# Nanobody mutations at the surface of a carrier domain-containing protein

The target was a carrier domain-containing protein from Actinokineospora.

Target sequence, possibly one domain of the protein: MSGVPGGARTIEAVTRFVLERFLPDVPADELDPDLDLVAAGVLDSLGVLRLLTWLQDTYDVPAHEVDLVELRSVRAVARLAETPVRAG

Starting nanobody, numbered sequentially along the chain: EVQLLESGGGLVQPGGSLRLSCAASGRTSGILIMAWFRQAPGKERELVSEIKWGGSTRYADSVKGRFTISRDNSKNTLYLQMNSLKPEDTAVYYCNALQWRNGLLGLYWGQGTLVTVSS

The predicted pose of the binder on its target:
């Protein structure tokens, strides 16, 4: 049984990924889901590469036509993670 | 779309050398970073080395001094020179590329090439 991801559950998973890989010393309740990860210096090109890899592996996100705005915050990433897979 | 094709893997004895190639084709403008990853049996995929468009490189500690990443922009080809190979380097090696073009990001992977280091 899968629950349809609610925004909160997906935001939690994305938050954990970001904290574990990029901000290991930051408590989860201190990462604003609307923080601009690129402007804050959290997410660079290798970080984007790793994030898209994780999204592809975990949520089957199509990783080849992604607007950067979809990756600039935890909330945006969570929204992308909940997007249905497009037929090719 | 970007297609990546790895080659150059094989069976080699400890202390030997291999050179991996990754040829990029298709719409290759806007590639920001290319990288080599590897996945050993029973382990998660790990970053081996990366090269950014501007030429800066980074290496995993386990391969520093033994592996050299380079790029031939005229051929859109990424290389990994692997020297002083050890059994723990045994893995499937994957090339990937992150592209930003026309406001869109794309992450592309090759199919992998197997490197086996065994006496």
């Amino acid at each position: 049984m899968s629950g349809v991801p609610g925004g909160a559950r997906t935001i939690e998973a994305v938050t954990r990924f970001v904290l574990e890989r990029f901000l290991p010393d930051v408590p989860a309740d201190e990462l604003d889901p609307d923080l601009d990860l690129v402007a804050a210096g959290v997410l660079d090109s290798l970080g984007v590469l790793r994030l898209l890899t994780w999204l592809q592996d975990t949520y089957d996100v199509p990783a080849h036509e992604v607007d950067l705005v979809e990756l600039r915050s935890v909330r945006a990433v969570a929204r992308l993670a909940e997007t249905p897979v497009r037929a090719g | 779309e970007v297609q990546l094709l790895e080659s150059g893997g094989g069976l080699v004895q400890p202390g030997g050398s291999l050179r991996l190639s990754c040829a990029a084709s298709g719409r290759t403008s806007g590639i920001l970073i290319m990288a080599w990853f590897r996945q050993a049996p029973g382990k998660e995929r790990e970053l081996v080395s990366e090269i950014k468009w501007g030429g800066s490189t980074r290496y995993a500690d386990s391969v520093k001094g033994r592996f050299t990443i380079s790029r031939d922009n005229s051929k859109n080809t990424l290389y990994l020179q692997m020297n002083s190979l050890k059994p723990e380097d045994t893995a499937v090696y994957y090339c990937n590329a992150l592209q930003w073009r026309n406001g869109l990001l794309g992450l592309y992977w090759g199919q992998g090439t197997l490197v086996t280091v065994s006496s």

All structures and binding outcomes here came from computation, and none was measured.

## The CDR3 leucines and nearby contacts

The first mutant changed the nanobody's leucine 104 to serine and leucine 107 to valine. Leu104 had rested against the target's Glu65 and Asp67, while Leu107 lay on Leu52 and Thr53 and made a backbone hydrogen bond with Ala63. Predicted affinity decreased. No reliable pose emerged, and although both smaller side chains may have given up packing, their effects could not be separated.

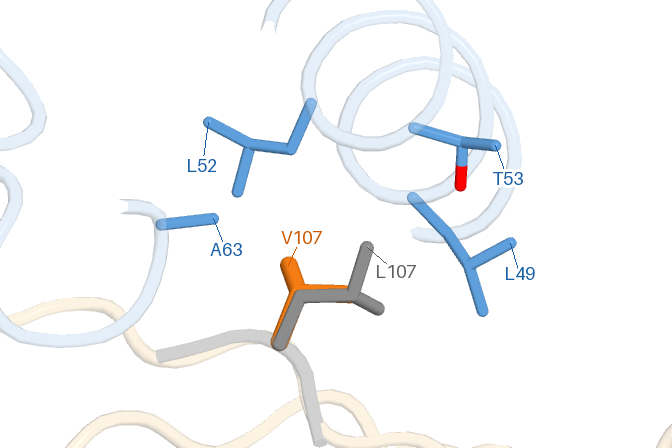
Leucine 107 to valine, overlaid on the earlier pose near target Leu49, Leu52, Thr53 and Ala63, with the old side chain gray, the new one orange and target residues blue. Only one of the repeated predictions is pictured each time, with dashes for its possible hydrogen bonds; only those that persist from model to model count as bonds in the text.

Changing leucine 98 to glycine removed a side chain that had covered the target's Ser45 and Val48. Computed binding went down, and the nanobody could not be placed with confidence. Glycine probably left this part of the helix uncovered and may also have loosened CDR3.

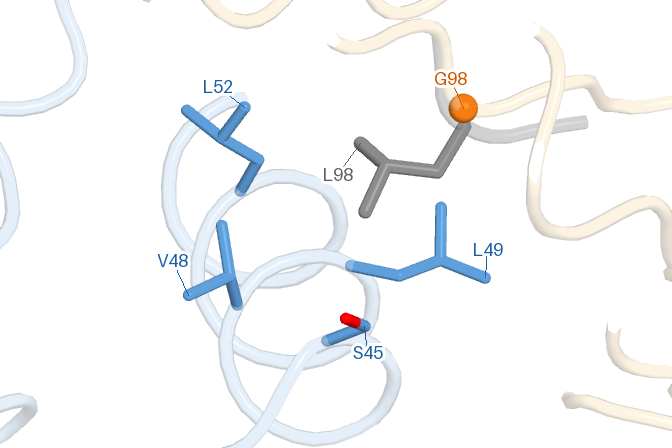
Leucine 98 to glycine beside target Ser45, Val48, Leu49 and Leu52.

The mutation of leucine 107 to phenylalanine put a ring where leucine had met the target's Leu52 and Thr53. It was predicted to impair binding. The pose was uncertain, but a rigid ring may have fitted this site less well than a branched aliphatic chain.

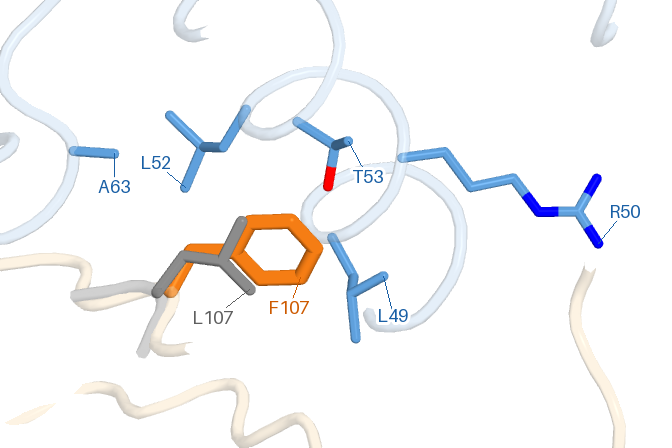
Leucine 107 to phenylalanine, overlaid on the earlier pose near target Leu49, Leu52, Thr53 and Ala63.

Another mutant combined arginine 58 to leucine with leucine 98 to phenylalanine. The original residues had touched the target's Leu46 and its Ser45 and Val48, respectively. Predicted affinity fell, with no dependable structure to inspect. Crowding at position 98 was plausible, though the CDR2 mutation could also have been responsible.

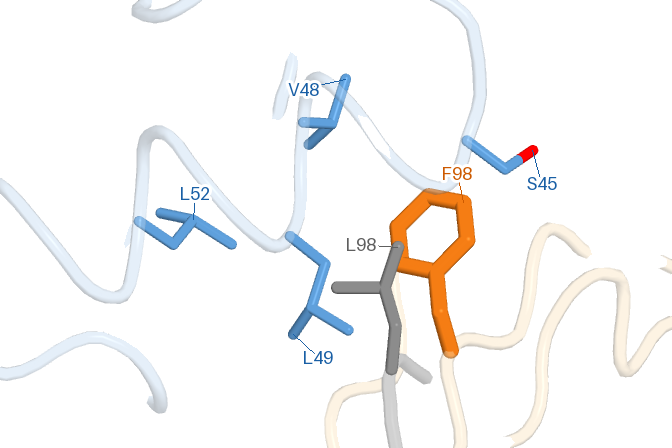
Leucine 98 to phenylalanine beside target Ser45, Val48, Leu49 and Leu52.

Next, leucine 107 to tyrosine presented a ring with a hydroxyl group to the target's Leu52 and Thr53. Computed binding went down, again without a trustworthy pose. Together with the valine and phenylalanine mutants, this suggested that the site suited leucine's particular size and shape.

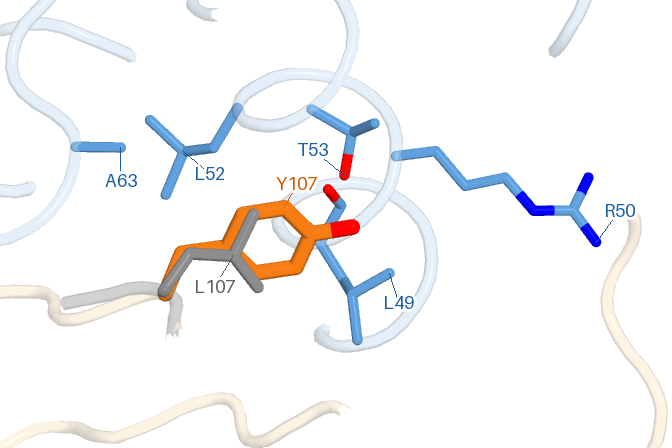
Leucine 107 to tyrosine, overlaid on the earlier pose near target Leu49, Leu52, Thr53 and Ala63.

Isoleucine 33 to phenylalanine was paired with leucine 104 to serine. Ile33, in CDR1, had nestled against the target's Leu46 and Leu49, and Leu104 against Glu65 and Asp67. The pair was predicted to impair binding and left the pose in doubt. Either extra bulk at 33 or lost packing at 104 might have contributed, and the starting design remained the parent sequence.

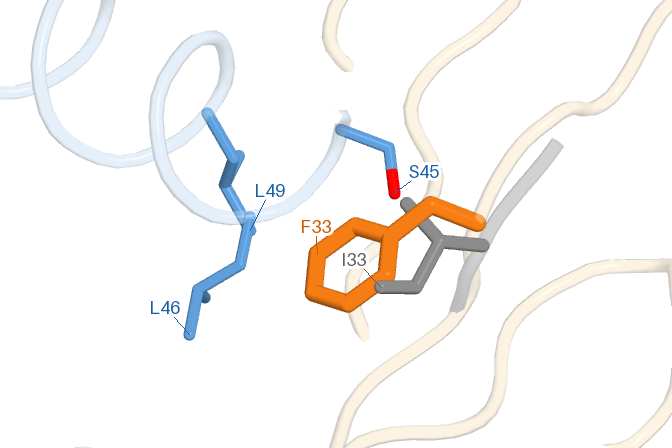
Isoleucine 33 to phenylalanine beside target Ser45, Leu46 and Leu49.

## CDR2 and the CDR3 backbone pairing

In CDR2, glutamate 50 to tyrosine replaced a charged side chain that lay against the target's Leu46. Predicted affinity increased, and this mutant became the parent sequence. Tyr50 touched the same leucine. An aromatic face was probably a better partner for it than a carboxylate, which is costly to shield from water.

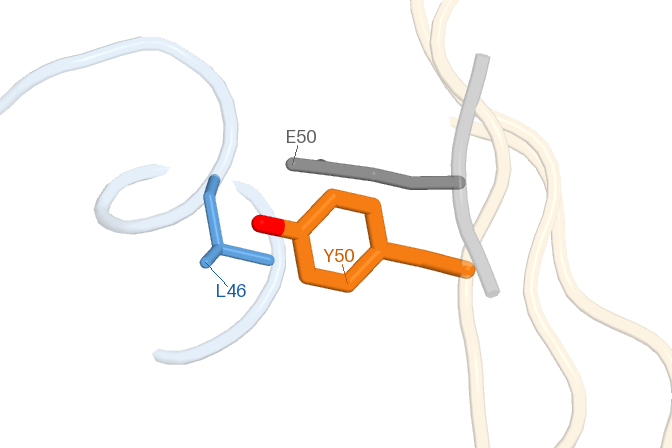
Glutamate 50 to tyrosine beside target Leu46.

Glycine 106 to aspartate added a side chain where the nanobody had only grazed the target's Ala63, His64 and Glu65. Computed binding went up, so the mutation was retained. Asp106 packed against His64 and formed hydrogen bonds with it and with the backbone of Glu65. These bonds likely secured CDR3 to the target's loop, and replacing a flexible glycine may have helped as well.

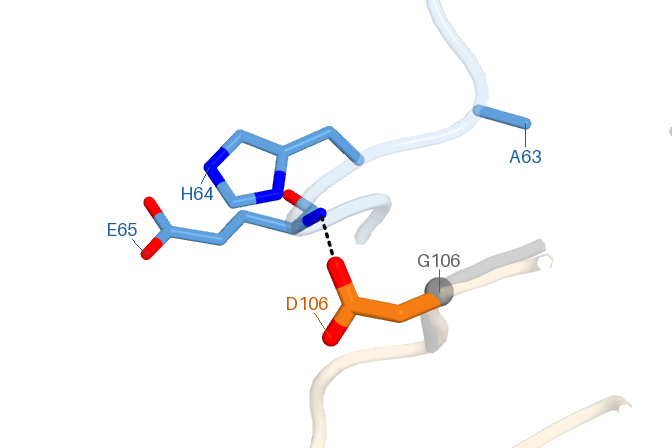
Glycine 106 to aspartate beside target Ala63, His64 and Glu65.

Asparagine 102 to glycine was then combined with leucine 105 to phenylalanine. Asn102 had no lasting target contact, whereas Leu105 touched the target's Val48, Val66 and Leu68 and formed backbone hydrogen bonds with Glu65 and Val66. The combination was predicted to improve binding, and both mutations entered the parent sequence. Phe105 kept the backbone bonds and packed against Val48, Leu68 and Leu71. The ring may have filled this hydrophobic pocket more completely, but Gly102, though still without a steady contact, could have helped the loop turn.

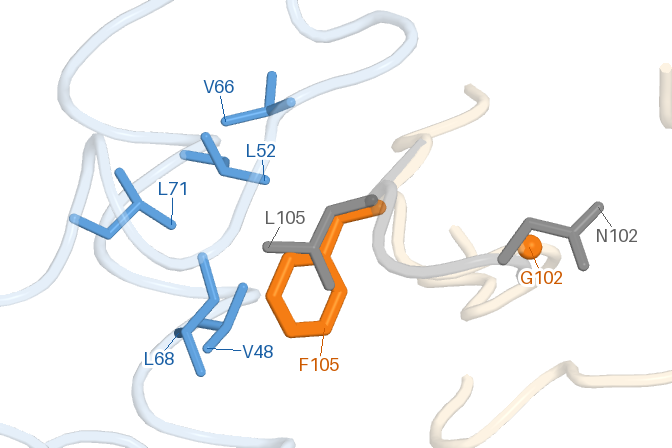
Leucine 105 to phenylalanine and asparagine 102 to glycine, with target Val48, Leu52, Val66, Leu68 and Leu71.

The mutations tryptophan 53 to aspartate and arginine 58 to glycine altered two CDR2 residues that had no persistent target contact in the parent sequence. Predicted affinity rose, and both were carried forward. Neither new residue touched the target consistently, so the contacts did not explain the gain.

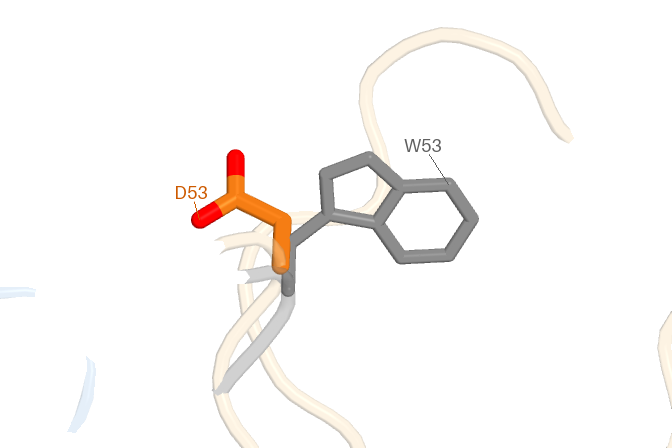
Tryptophan 53 to aspartate, with no target residue near enough to be drawn.

## CDR1 and the hydrophobic surface

One mutant joined leucine 32 to valine with phenylalanine 105 to glycine. Leu32 had leaned on the target's Ser45, and Phe105 had occupied the pocket of Val48, Leu68 and Leu71. Computed binding went down. Val32 still met Ser45 and Gly105 kept the backbone bonds, but the pocket packing vanished, as did the bond from Asp106 to the target's His64. The nanobody's Asn96 gained contact with Leu49, and its Trp100 with Ser45 and Val48, apparently without making up the difference. The emptied pocket was the likelier cause, although neither mutation was tested alone.

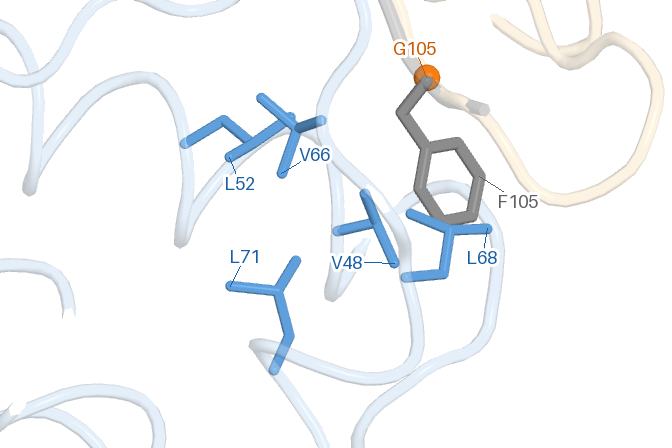
Phenylalanine 105 to glycine beside target Val48, Leu52, Val66, Leu68 and Leu71.

Leucine 32 to asparagine and isoleucine 33 to leucine changed neighbouring CDR1 residues. Both had touched the target's Ser45, and Ile33 also lay on Leu46 and Leu49. Predicted affinity decreased sharply. Asn32 only brushed Ser45, and Leu33 kept just the two leucine contacts. The nanobody's Ala35 also parted from the target's Leu49, and its Leu107 from Thr53, suggesting that the pair had disturbed how the whole face sat on the helix.

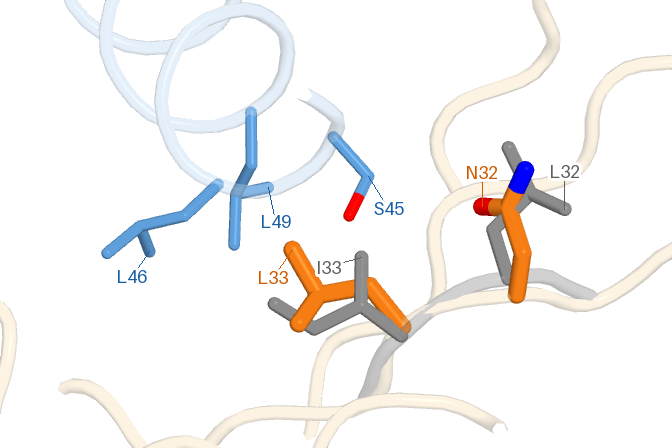
Isoleucine 33 to leucine and leucine 32 to asparagine beside target Ser45, Leu46 and Leu49.

Alanine 35 to valine enlarged a small side chain that touched the target's Leu49. This was predicted to impair binding. Val35 kept that contact and the nanobody's Leu107 also reached Leu49, but framework residue Phe37 lost its hold on the target's Thr53. The added methyl groups may have wedged a close-fitting surface apart.

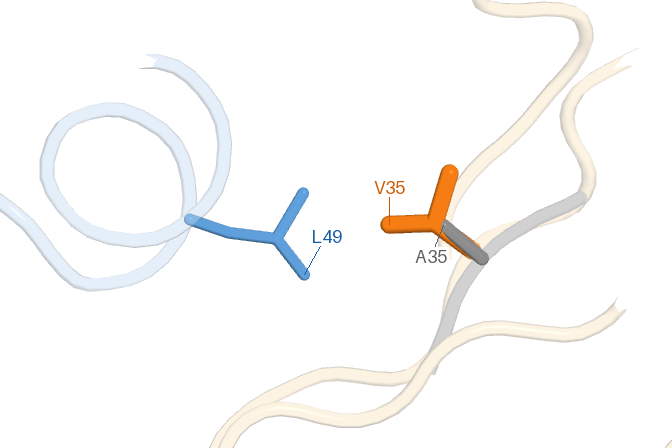
Alanine 35 to valine beside target Leu49.

## CDR3 along the target's loop

The mutation of aspartate 106 to serine removed the charge from a residue that packed against the target's His64 and hydrogen-bonded to it and to the Glu65 backbone. Computed binding was essentially unchanged, and the parent sequence kept aspartate. Ser106 preserved both bonds without the packing, while the nanobody's Leu104 gained contact with the target's Val66. Hydrogen bonding therefore seemed to matter more here than negative charge.

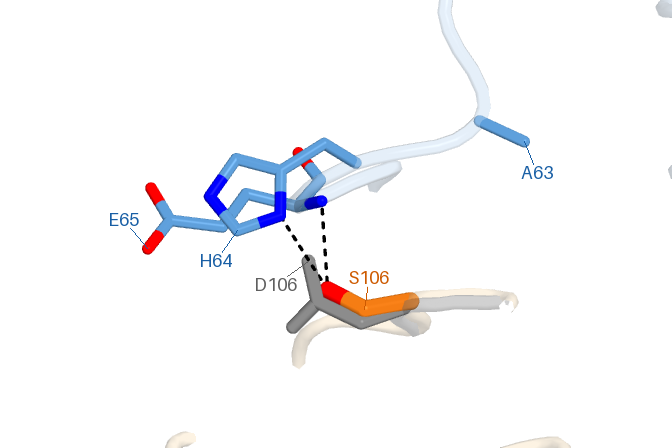
Aspartate 106 to serine beside target Ala63, His64 and Glu65.

Leucine 104 to valine was tested with phenylalanine 105 to glutamate. Leu104 had lain along the target's Glu65 and Asp67, next to Phe105 in its hydrophobic pocket. Predicted affinity dropped. The nanobody adopted a different pose, in which Val104 had no stable contact and Glu105 formed a salt bridge with the target's Arg50. A carboxylate was probably ill suited to the pocket, although the valine may have shared in the effect.

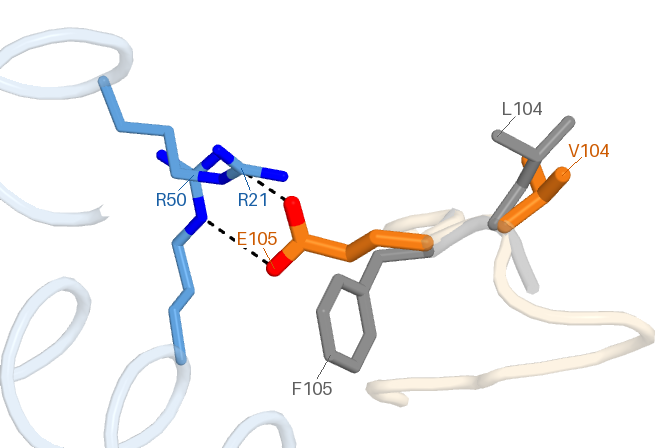
Phenylalanine 105 to glutamate and leucine 104 to valine, with the old binder overlaid on the new pose near target Arg21 and Arg50.

Asparagine 96 to valine accompanied phenylalanine 105 to tryptophan. Asn96 had skimmed the target's Leu49 and Thr53, while Phe105 had provided both pocket packing and backbone bonds to Glu65 and Val66. Computed binding went down steeply. Val96 scarcely touched Leu49, and Trp105 lay against the target's Val38, Asp44, Ser45, Val48 and Leu68, without the backbone bonds. Also lost were the contacts of nanobody Ala35, Asp106 and Leu107 with target Leu49, His64 (the hydrogen bond) and Thr53, respectively. The indole may have been too large to sit in the pocket with the backbone paired, though a role for Val96 could not be excluded.

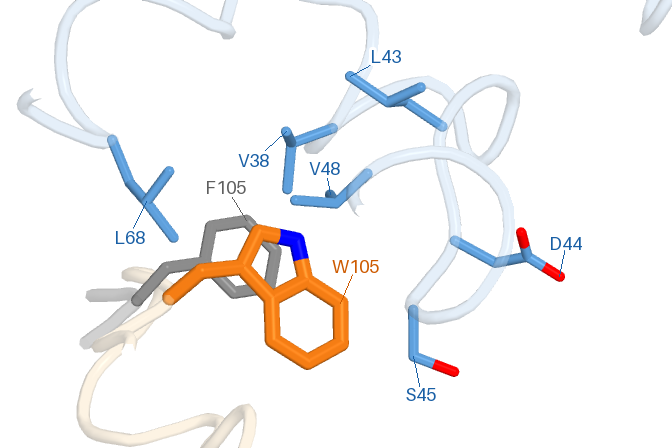
Phenylalanine 105 to tryptophan, with the old binder overlaid on the new pose near target Val38, Asp44, Ser45, Val48 and Leu68.

## What the target wants from a binder

The best design carried Tyr50, Asp53, Gly58, Gly102, Phe105 and Asp106. Its predicted binding was far better than that of the starting nanobody, and its interface was modelled with confidence.

Final sequence: EVQLLESGGGLVQPGGSLRLSCAASGRTSGILIMAWFRQAPGKERELVSYIKDGGSTGYADSVKGRFTISRDNSKNTLYLQMNSLKPEDTAVYYCNALQWRGGLFDLYWGQGTLVTVSS

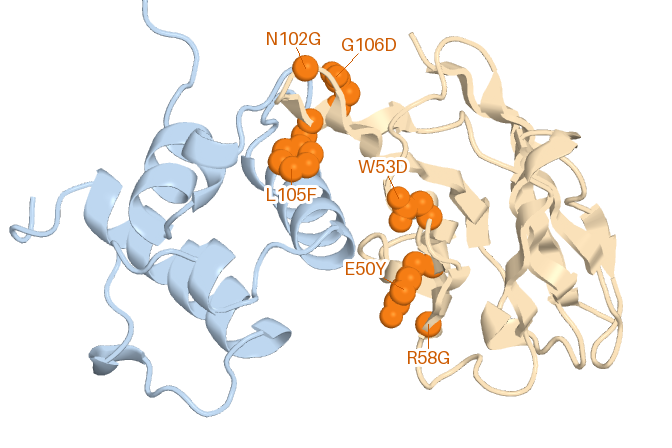
The final complex, with the target pale blue, the nanobody pale orange and side chains that differ from the start shown as orange spheres.

The predictions favored close, largely nonpolar coverage of the target's helix from Ser45 to Thr53. The nanobody supplied it through Leu32, Ile33, a small Ala35, Phe37, Leu98 and Leu107, with tyrosine preferred over glutamate at position 50, opposite the target's Leu46. At the edges of the final model, nanobody Lys52 formed a salt bridge with target Asp44, and Trp109 a hydrogen bond with Gln56, though neither was probed by mutation.

Along the target's loop from Ala63 to Asp67, the predictions favored backbone pairing through nanobody positions 105 and 107, with Leu104 alongside. The best designs had phenylalanine at 105, in the pocket of Val48, Leu68 and Leu71, and a small hydrogen-bonding residue at 106, either aspartate or serine.

They disfavored aromatic rings at 107, glycine at 98 and valine at 35. Paired mutations also argued, less directly, against altering positions 32 and 33, shortening Leu104, or placing glycine, glutamate or tryptophan at 105.